User: What is the target, and where does the binder sit on it?

Advisor: The target is the bacterial enamine deaminase RidA. The site is a mostly helical surface with neighbouring loops, mixing charged and nonpolar side chains. The structures and the effect of every mutation are inferred by computation, not measured.

User: The target sequence is: MEFLNSGKILPAGLPFSEGVRVGQWLLLSGQMGIVPGTTRLVPGGIREEARQALMNVRVALEAHGLSLQRVAKCTIMLADIAEWQAFNEVYKEFFQAPYPARSALGASGLALGARVEIECMAVFD

The starting minibinder, of 84 residues, is: GEIDLDEVFDFIYYAMKKYLPKKKEPRNFFKENYEWFKEGAISRDVFKSVLRWHIEYVIRESKKGEKKLSKKDEEKLKKLKAKL

This is the structural model for those sequences.
């Protein structure tokens, strides 16, 4: 296994890796709509947080030679499941057909008080 | 020989305004990332990813509207993406 940390999004010293490579799989930690280099969420709510979170996923993938087109599975964790439709509108700005496999669920809360956290699994060649 | 990311930002932002519906959220997102780049909060490589995505976004979203990208502007966007 390879433990991968680009340093491009998360500050140093957190008790988890940006991603772990297991064979052909990249298992990414969940991404939130933080301002890169900080633990501060972008203001504005679900749509602004989703857009930044998806960009952060893209940056993490590219740091390891992958792209959003290599994502096979996403897990979408929402602080409020009623925001599912608003999230989807932003999601479609970043993903197009053929779409990754996906689960979406409501949680009792997310770290930092985030509106969304996005966990992706991608495939190396 | 390095590409001038300020000029790339300006052209992409021009194309967003010319060819896409007026929406605050995508424009604010793009401007915020540009300001973070200028402040040194995000790296050149991270901002290049933001620029490439916005080129993809402009090309894709302009096809959904009534205002089509001119051939000249589309070719310039594709050339800029290839250089990023």

Call the best design so far the template. True or false: with F29->D, the binder no longer binds as well as the template.

Advisor: True, it is predicted to bind far less well. F29, in the binder's second helix, lies against target R51, Q52 and M55. With aspartate, no reliable bound arrangement emerges. A short, charged side chain probably cannot replace the ring's broad nonpolar surface.

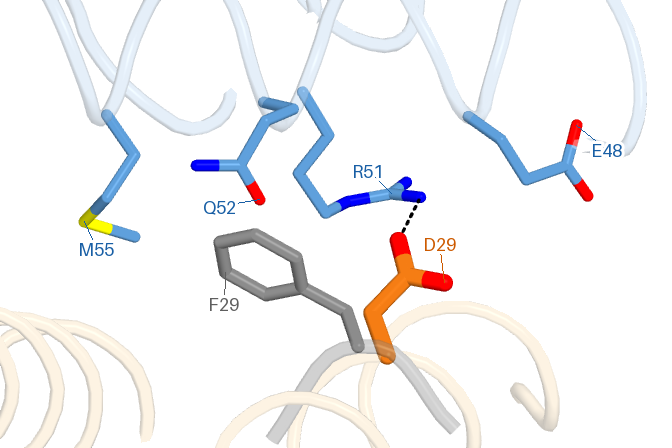
F29->D, with the old side chain gray, the new one orange, and target E48, R51, Q52 and M55 blue. These views use one predicted model apiece and draw its polar contacts as dashes; the discussion ignores those that don't recur across predictions.

User: Does combining W36->T, R52->W and R60->L improve binding?

Advisor: No, predicted binding is much worse. In the template, second-helix W36 rests on target V35, P36, V42 and Q52. On the third helix, R52 pairs with target E62, and R60 hydrogen-bonds to the backbone of target E93. The variant cannot be placed with confidence, and no single mutation can be blamed.

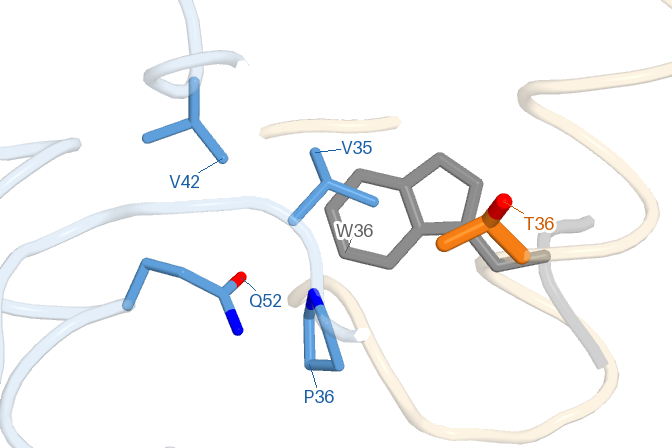
W36->T beside target V35, P36, V42 and Q52.

User: What consequence do W36->M, S49->H and Y57->N together have?

Advisor: Modelled binding becomes far weaker. Besides removing the tryptophan ring, they replace two third-helix residues: S49, which hydrogen-bonds to target R58 and E62, and Y57, which leans on target E93. The complex is too uncertain to show new contacts, and the three effects cannot be separated.

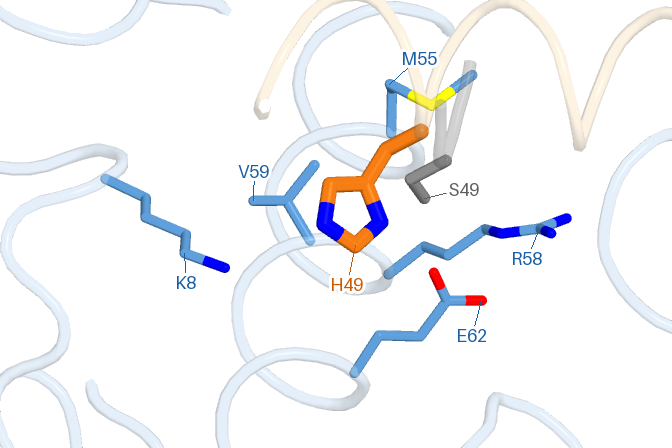
S49->H with target K8, M55, R58, V59 and E62.

User: What does R60->F do to affinity?

Advisor: It sharply reduces predicted affinity. Binder R60 touches target Q96 and bonds to the backbone of E93. Phenylalanine gives no dependable binding position, so contacts cannot settle the cause, but a rigid, wholly nonpolar ring may suit this polar spot poorly.

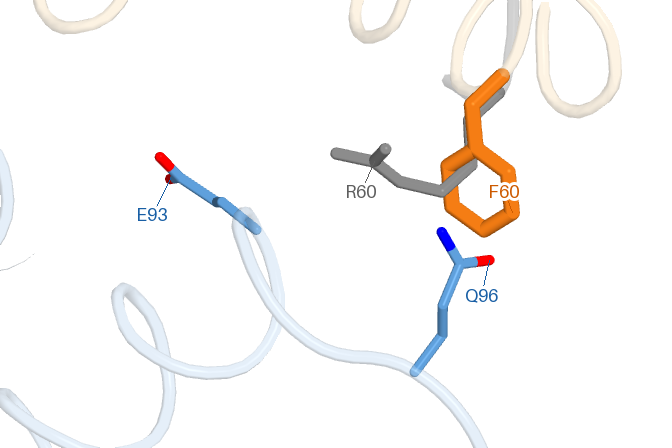
R60->F near target E93 and Q96.

User: With E25->D, would the binder hold on more firmly?

Advisor: No, it is expected to hold less firmly. E25, in the binder's second helix, lies against target R47 and forms a salt bridge with R51, despite the like-charged E48 nearby. Aspartate keeps the charge but makes no consistent contact, probably because it is one carbon shorter.

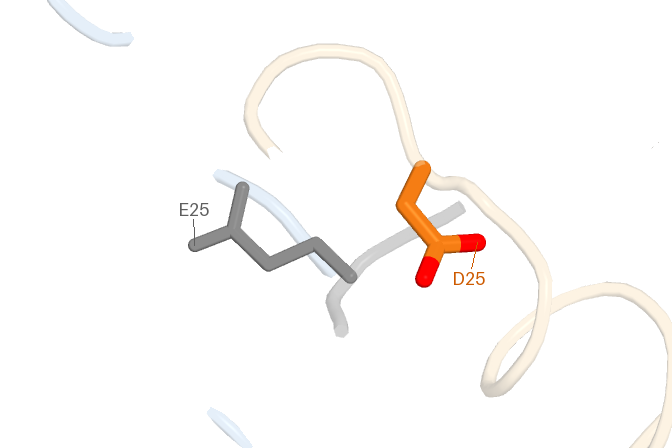
E25->D, with the old binder overlaid on the new pose and no target residue near enough to draw.

User: Does the R52->Y variant weaken or strengthen the association?

Advisor: It greatly weakens the predicted association. Binder R52 bridges to target E62 while sitting near the positive R58, whereas tyrosine only grazes R58. Binder D45 and E56 also lose their salt bridges to target K8 and R58, and E25 no longer rests on target R47. New contacts from binder P26 to target R51, and from the S49 backbone to target R58, evidently do not compensate.

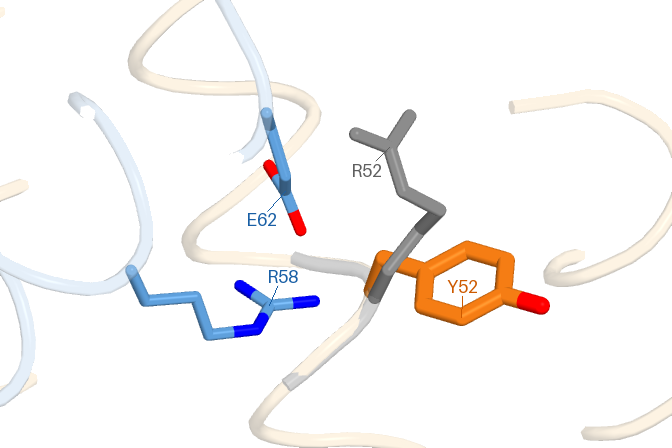
R52->Y beside target R58 and E62.

User: True or false: with A41->I, the binder binds less well than the template.

Advisor: False; it is predicted to bind better, and this variant becomes the template. A41, in a binder loop, just brushes target P36. Isoleucine reaches along the target loop to V35, P36, G37 and T38. Each touch is light, but covering more of this partly nonpolar loop plausibly helps.

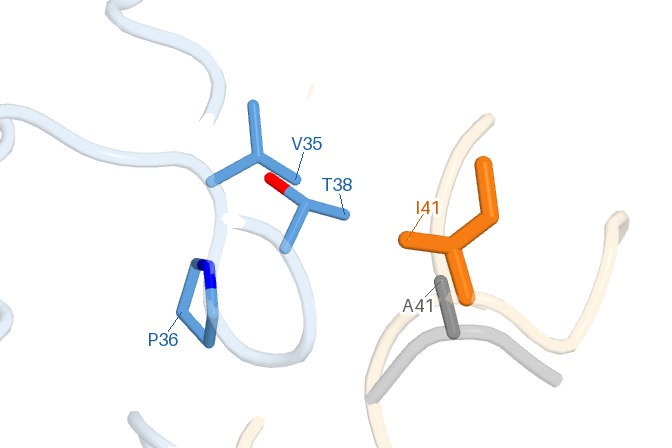
A41->I alongside target V35, P36 and T38.

User: Does R60->N improve binding?

Advisor: No, it makes computed binding worse. The hydrogen bond to the backbone of target E93 disappears, leaving only a faint touch on Q96. Asparagine is polar but seems too short to engage this patch.

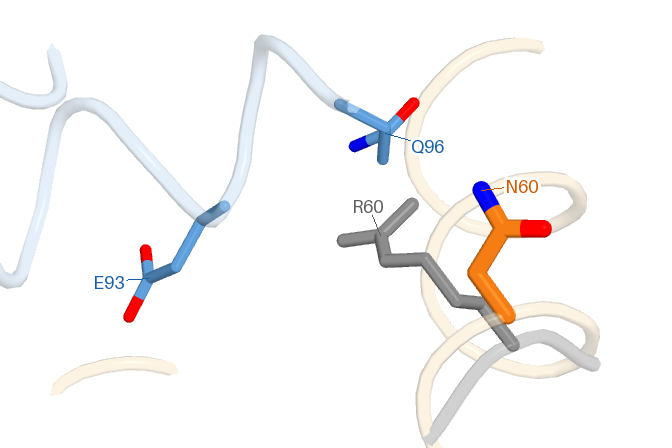
R60->N with target E93 and Q96.

User: What consequence does V50->F have?

Advisor: Predicted binding becomes weaker. V50, in the binder's third helix, sits on target M55. Phenylalanine also reaches P36 and V59, but target Q52 loses its contact with binder F29 and its hydrogen bond with binder N33. The larger ring may nudge the neighbouring helix out of place.

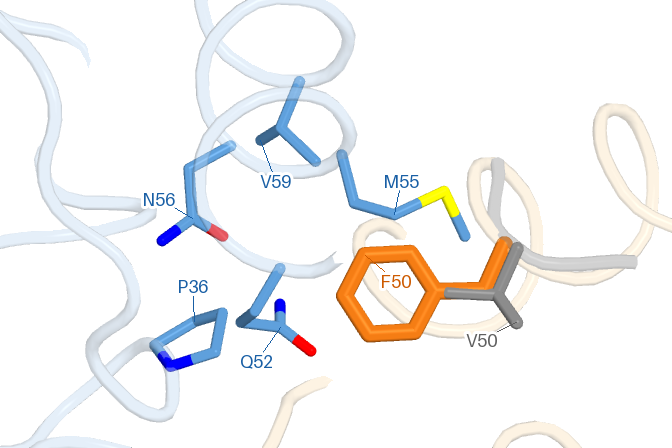
V50->F among target P36, Q52, M55, N56 and V59.

User: What do F29->Y, I41->W and V46->L together do to affinity?

Advisor: They greatly reduce expected affinity. Y29 keeps the ring's contacts and adds a hydrogen bond to target Q52. W41 leaves the target's V35 to T38 stretch for R40, and third-helix L46 keeps target P36 but loses K8 and V59. The binder's S49 backbone gains a bond to target R58, while N33, D45 and V50 lose their links to target Q52, K8 and M55 respectively. Crowding is plausible, though no mutation is isolated.

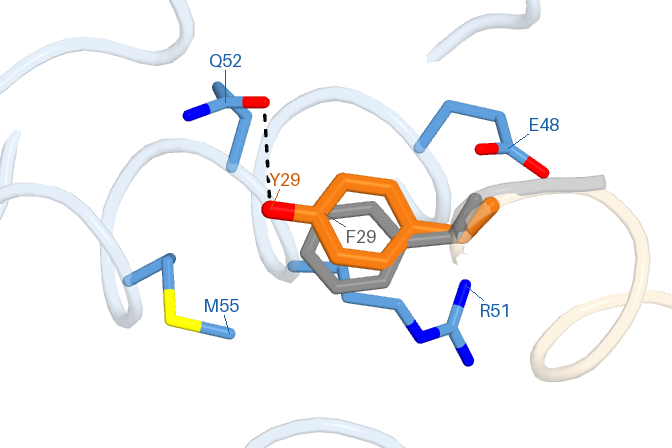
F29->Y with target E48, R51, Q52 and M55.

User: With R52->W alone, would the binder hold on more firmly?

Advisor: No, less firmly, by prediction. Tryptophan gives up the salt bridge to target E62 and only skims R58. As with tyrosine, the binder's S49 backbone gains a bond to R58 while binder E56 loses its bridge there. A bulky ring may disturb that neighbouring charge pair.

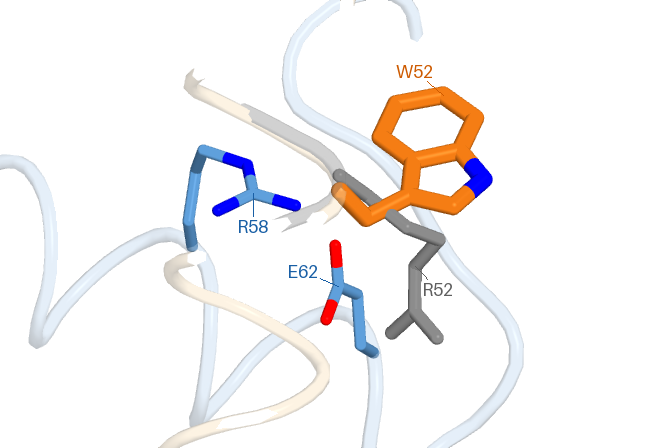
R52->W near target R58 and E62.

User: Does the S49->V variant weaken or strengthen the association?

Advisor: It strengthens the modelled association, so V49 joins I41 in the template. Serine's hydrogen bond to target E62 gives way to valine nestling against R58, V59 and E62. Even charged residues have nonpolar stems, and covering these along with V59 probably outweighs a hydrogen bond that water can also supply.

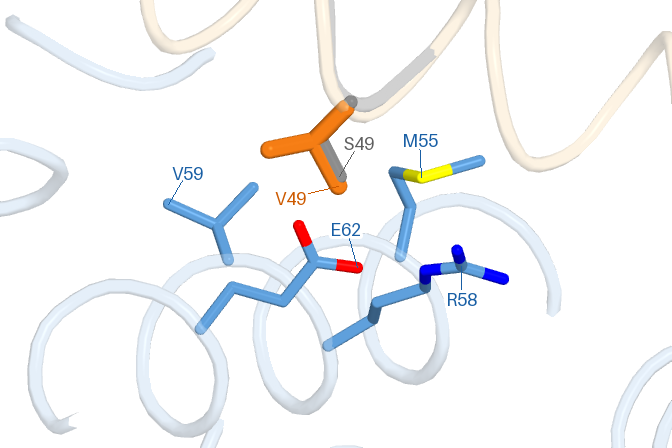
S49->V beside target M55, R58, V59 and E62.

User: True or false: with F29->Y, I41->V and W53->H, the binder no longer binds as well as the template.

Advisor: False; predicted binding is better, and all three mutations enter the template. Y29 again adds a hydrogen bond to target Q52, although binder W36 loses touch with that residue. V41 still brushes target V35, P36 and T38. In the third helix, W53 lies against target M55, R58, E93 and F94; histidine keeps all but E93 and hydrogen-bonds to R58. The new bonds may help, but the credit belongs to the combination.

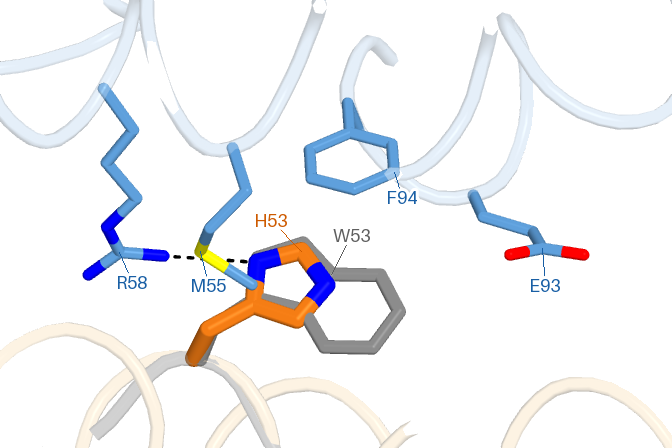
W53->H among target M55, R58, E93 and F94.

User: Does R60->H improve binding?

Advisor: No, it is predicted to be roughly neutral, and the template keeps R60. Histidine loses the bond to the backbone of target E93 but stays against Q96. That bond thus looks dispensable here. Being polar and large enough to meet Q96 may set histidine apart from phenylalanine and asparagine, though the templates differ.

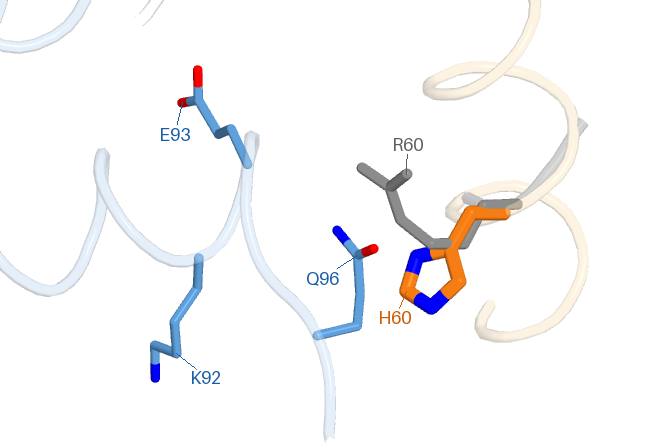
R60->H near target K92, E93 and Q96.

User: What consequence does R52->A have?

Advisor: Essentially none for computed binding, so R52 stays. Alanine loses the salt bridge to target E62 but also removes a positive charge near target R58, and these effects may cancel. Binder E56 keeps its bridge, suggesting that the aromatic variants suffer more from their bulk than from losing arginine.

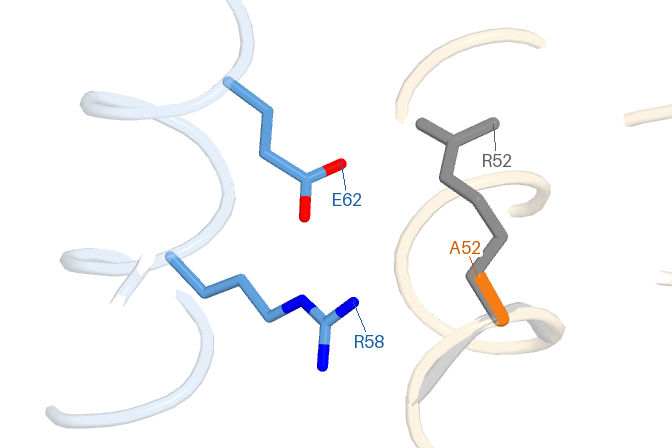
R52->A with target R58 and E62.

User: What does W36->S do to affinity?

Advisor: It reduces predicted affinity steeply. Tryptophan covers target V35 and V42, whereas serine scarcely reaches V35 and R40. Binder E25 also loses its salt bridges to target R47 and R51, so the large ring may steady the whole second helix on the target.

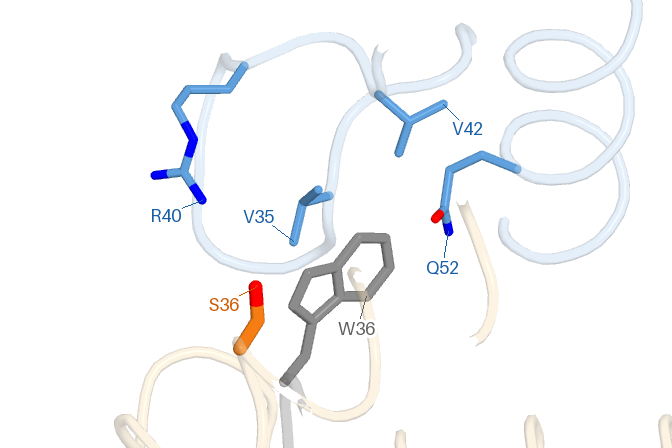
W36->S beside target V35, R40, V42 and Q52.

User: With H53->E, would the binder hold on more firmly?

Advisor: No, the expected hold is looser. Glutamate still meets target M55, R58 and F94, and replaces the hydrogen bond to R58 with a salt bridge, so the contacts do not explain the loss. Placing a charge against methionine and phenylalanine may cost more than the bridge returns.

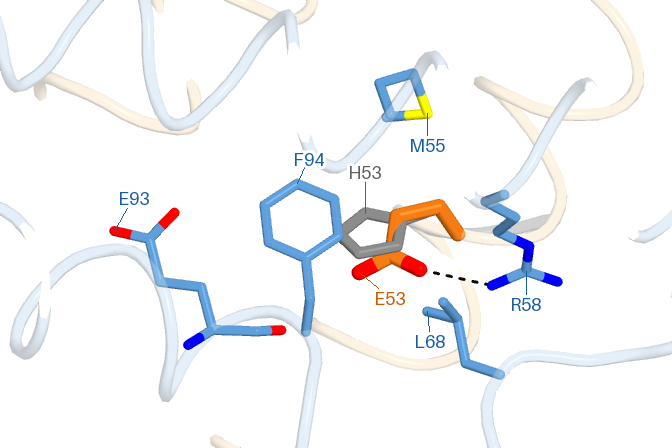
H53->E among target M55, R58, L68, E93 and F94.

User: Does the E25->Q variant weaken or strengthen the association?

Advisor: It weakens it in the prediction. Binder E25 bridges to both target R47 and R51, while glutamine, similar in length but neutral, finds no stable contact. Taken with aspartate, this suggests that both charge and reach matter.

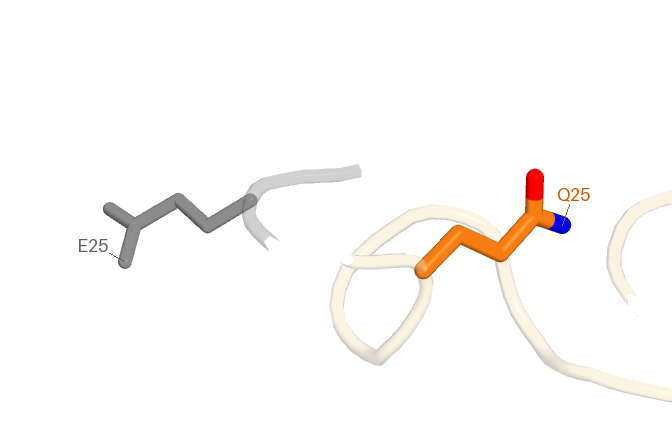
E25->Q, with the old binder superimposed on the new pose and no target residue within drawing range.

User: Which design ranks best overall?

Advisor: The template carrying F29->Y, A41->V, S49->V and W53->H, which is predicted to bind far better than the start, with a confidently modelled interface.

Its sequence is: GEIDLDEVFDFIYYAMKKYLPKKKEPRNYFKENYEWFKEGVISRDVFKVVLRHHIEYVIRESKKGEKKLSKKDEEKLKKLKAKL

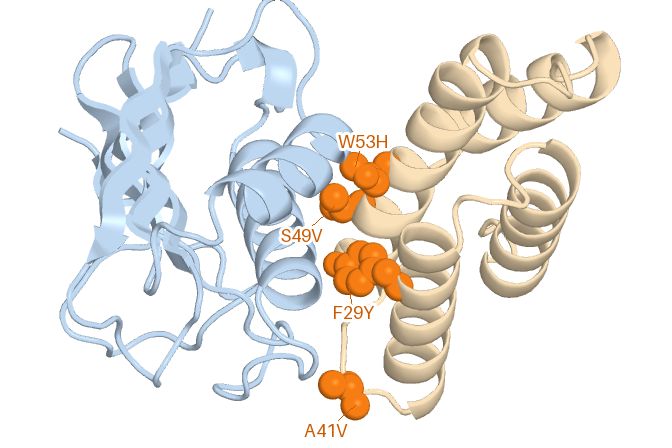
The whole final complex, with the target pale blue, the binder pale orange, and side chains that differ from the start as orange spheres.

User: What does this target want from a binder?

Advisor: On the binder's second helix, the predictions favor a long acidic side chain at 25 for target R47 and R51, an aromatic ring at 29 over R51, Q52 and M55, and tryptophan at 36 against V35 and V42. At loop position 41, they favor a medium, branched nonpolar residue.

On the third helix, they favor compact valines at 49 and 50 against the target's M55 and V59 patch, and the best design keeps another at 46. Histidine at 53 suits target M55, R58 and F94, at least alongside Y29 and V41. Binder D45 and E56 pair with target K8 and R58, while position 60 accepts arginine or histidine, and 52 arginine or alanine.

The predictions disfavor small polar replacements at 29 and 36, a shorter or neutral residue at 25, aromatic bulk at 50 or 52, glutamate at 53, and phenylalanine or asparagine at 60.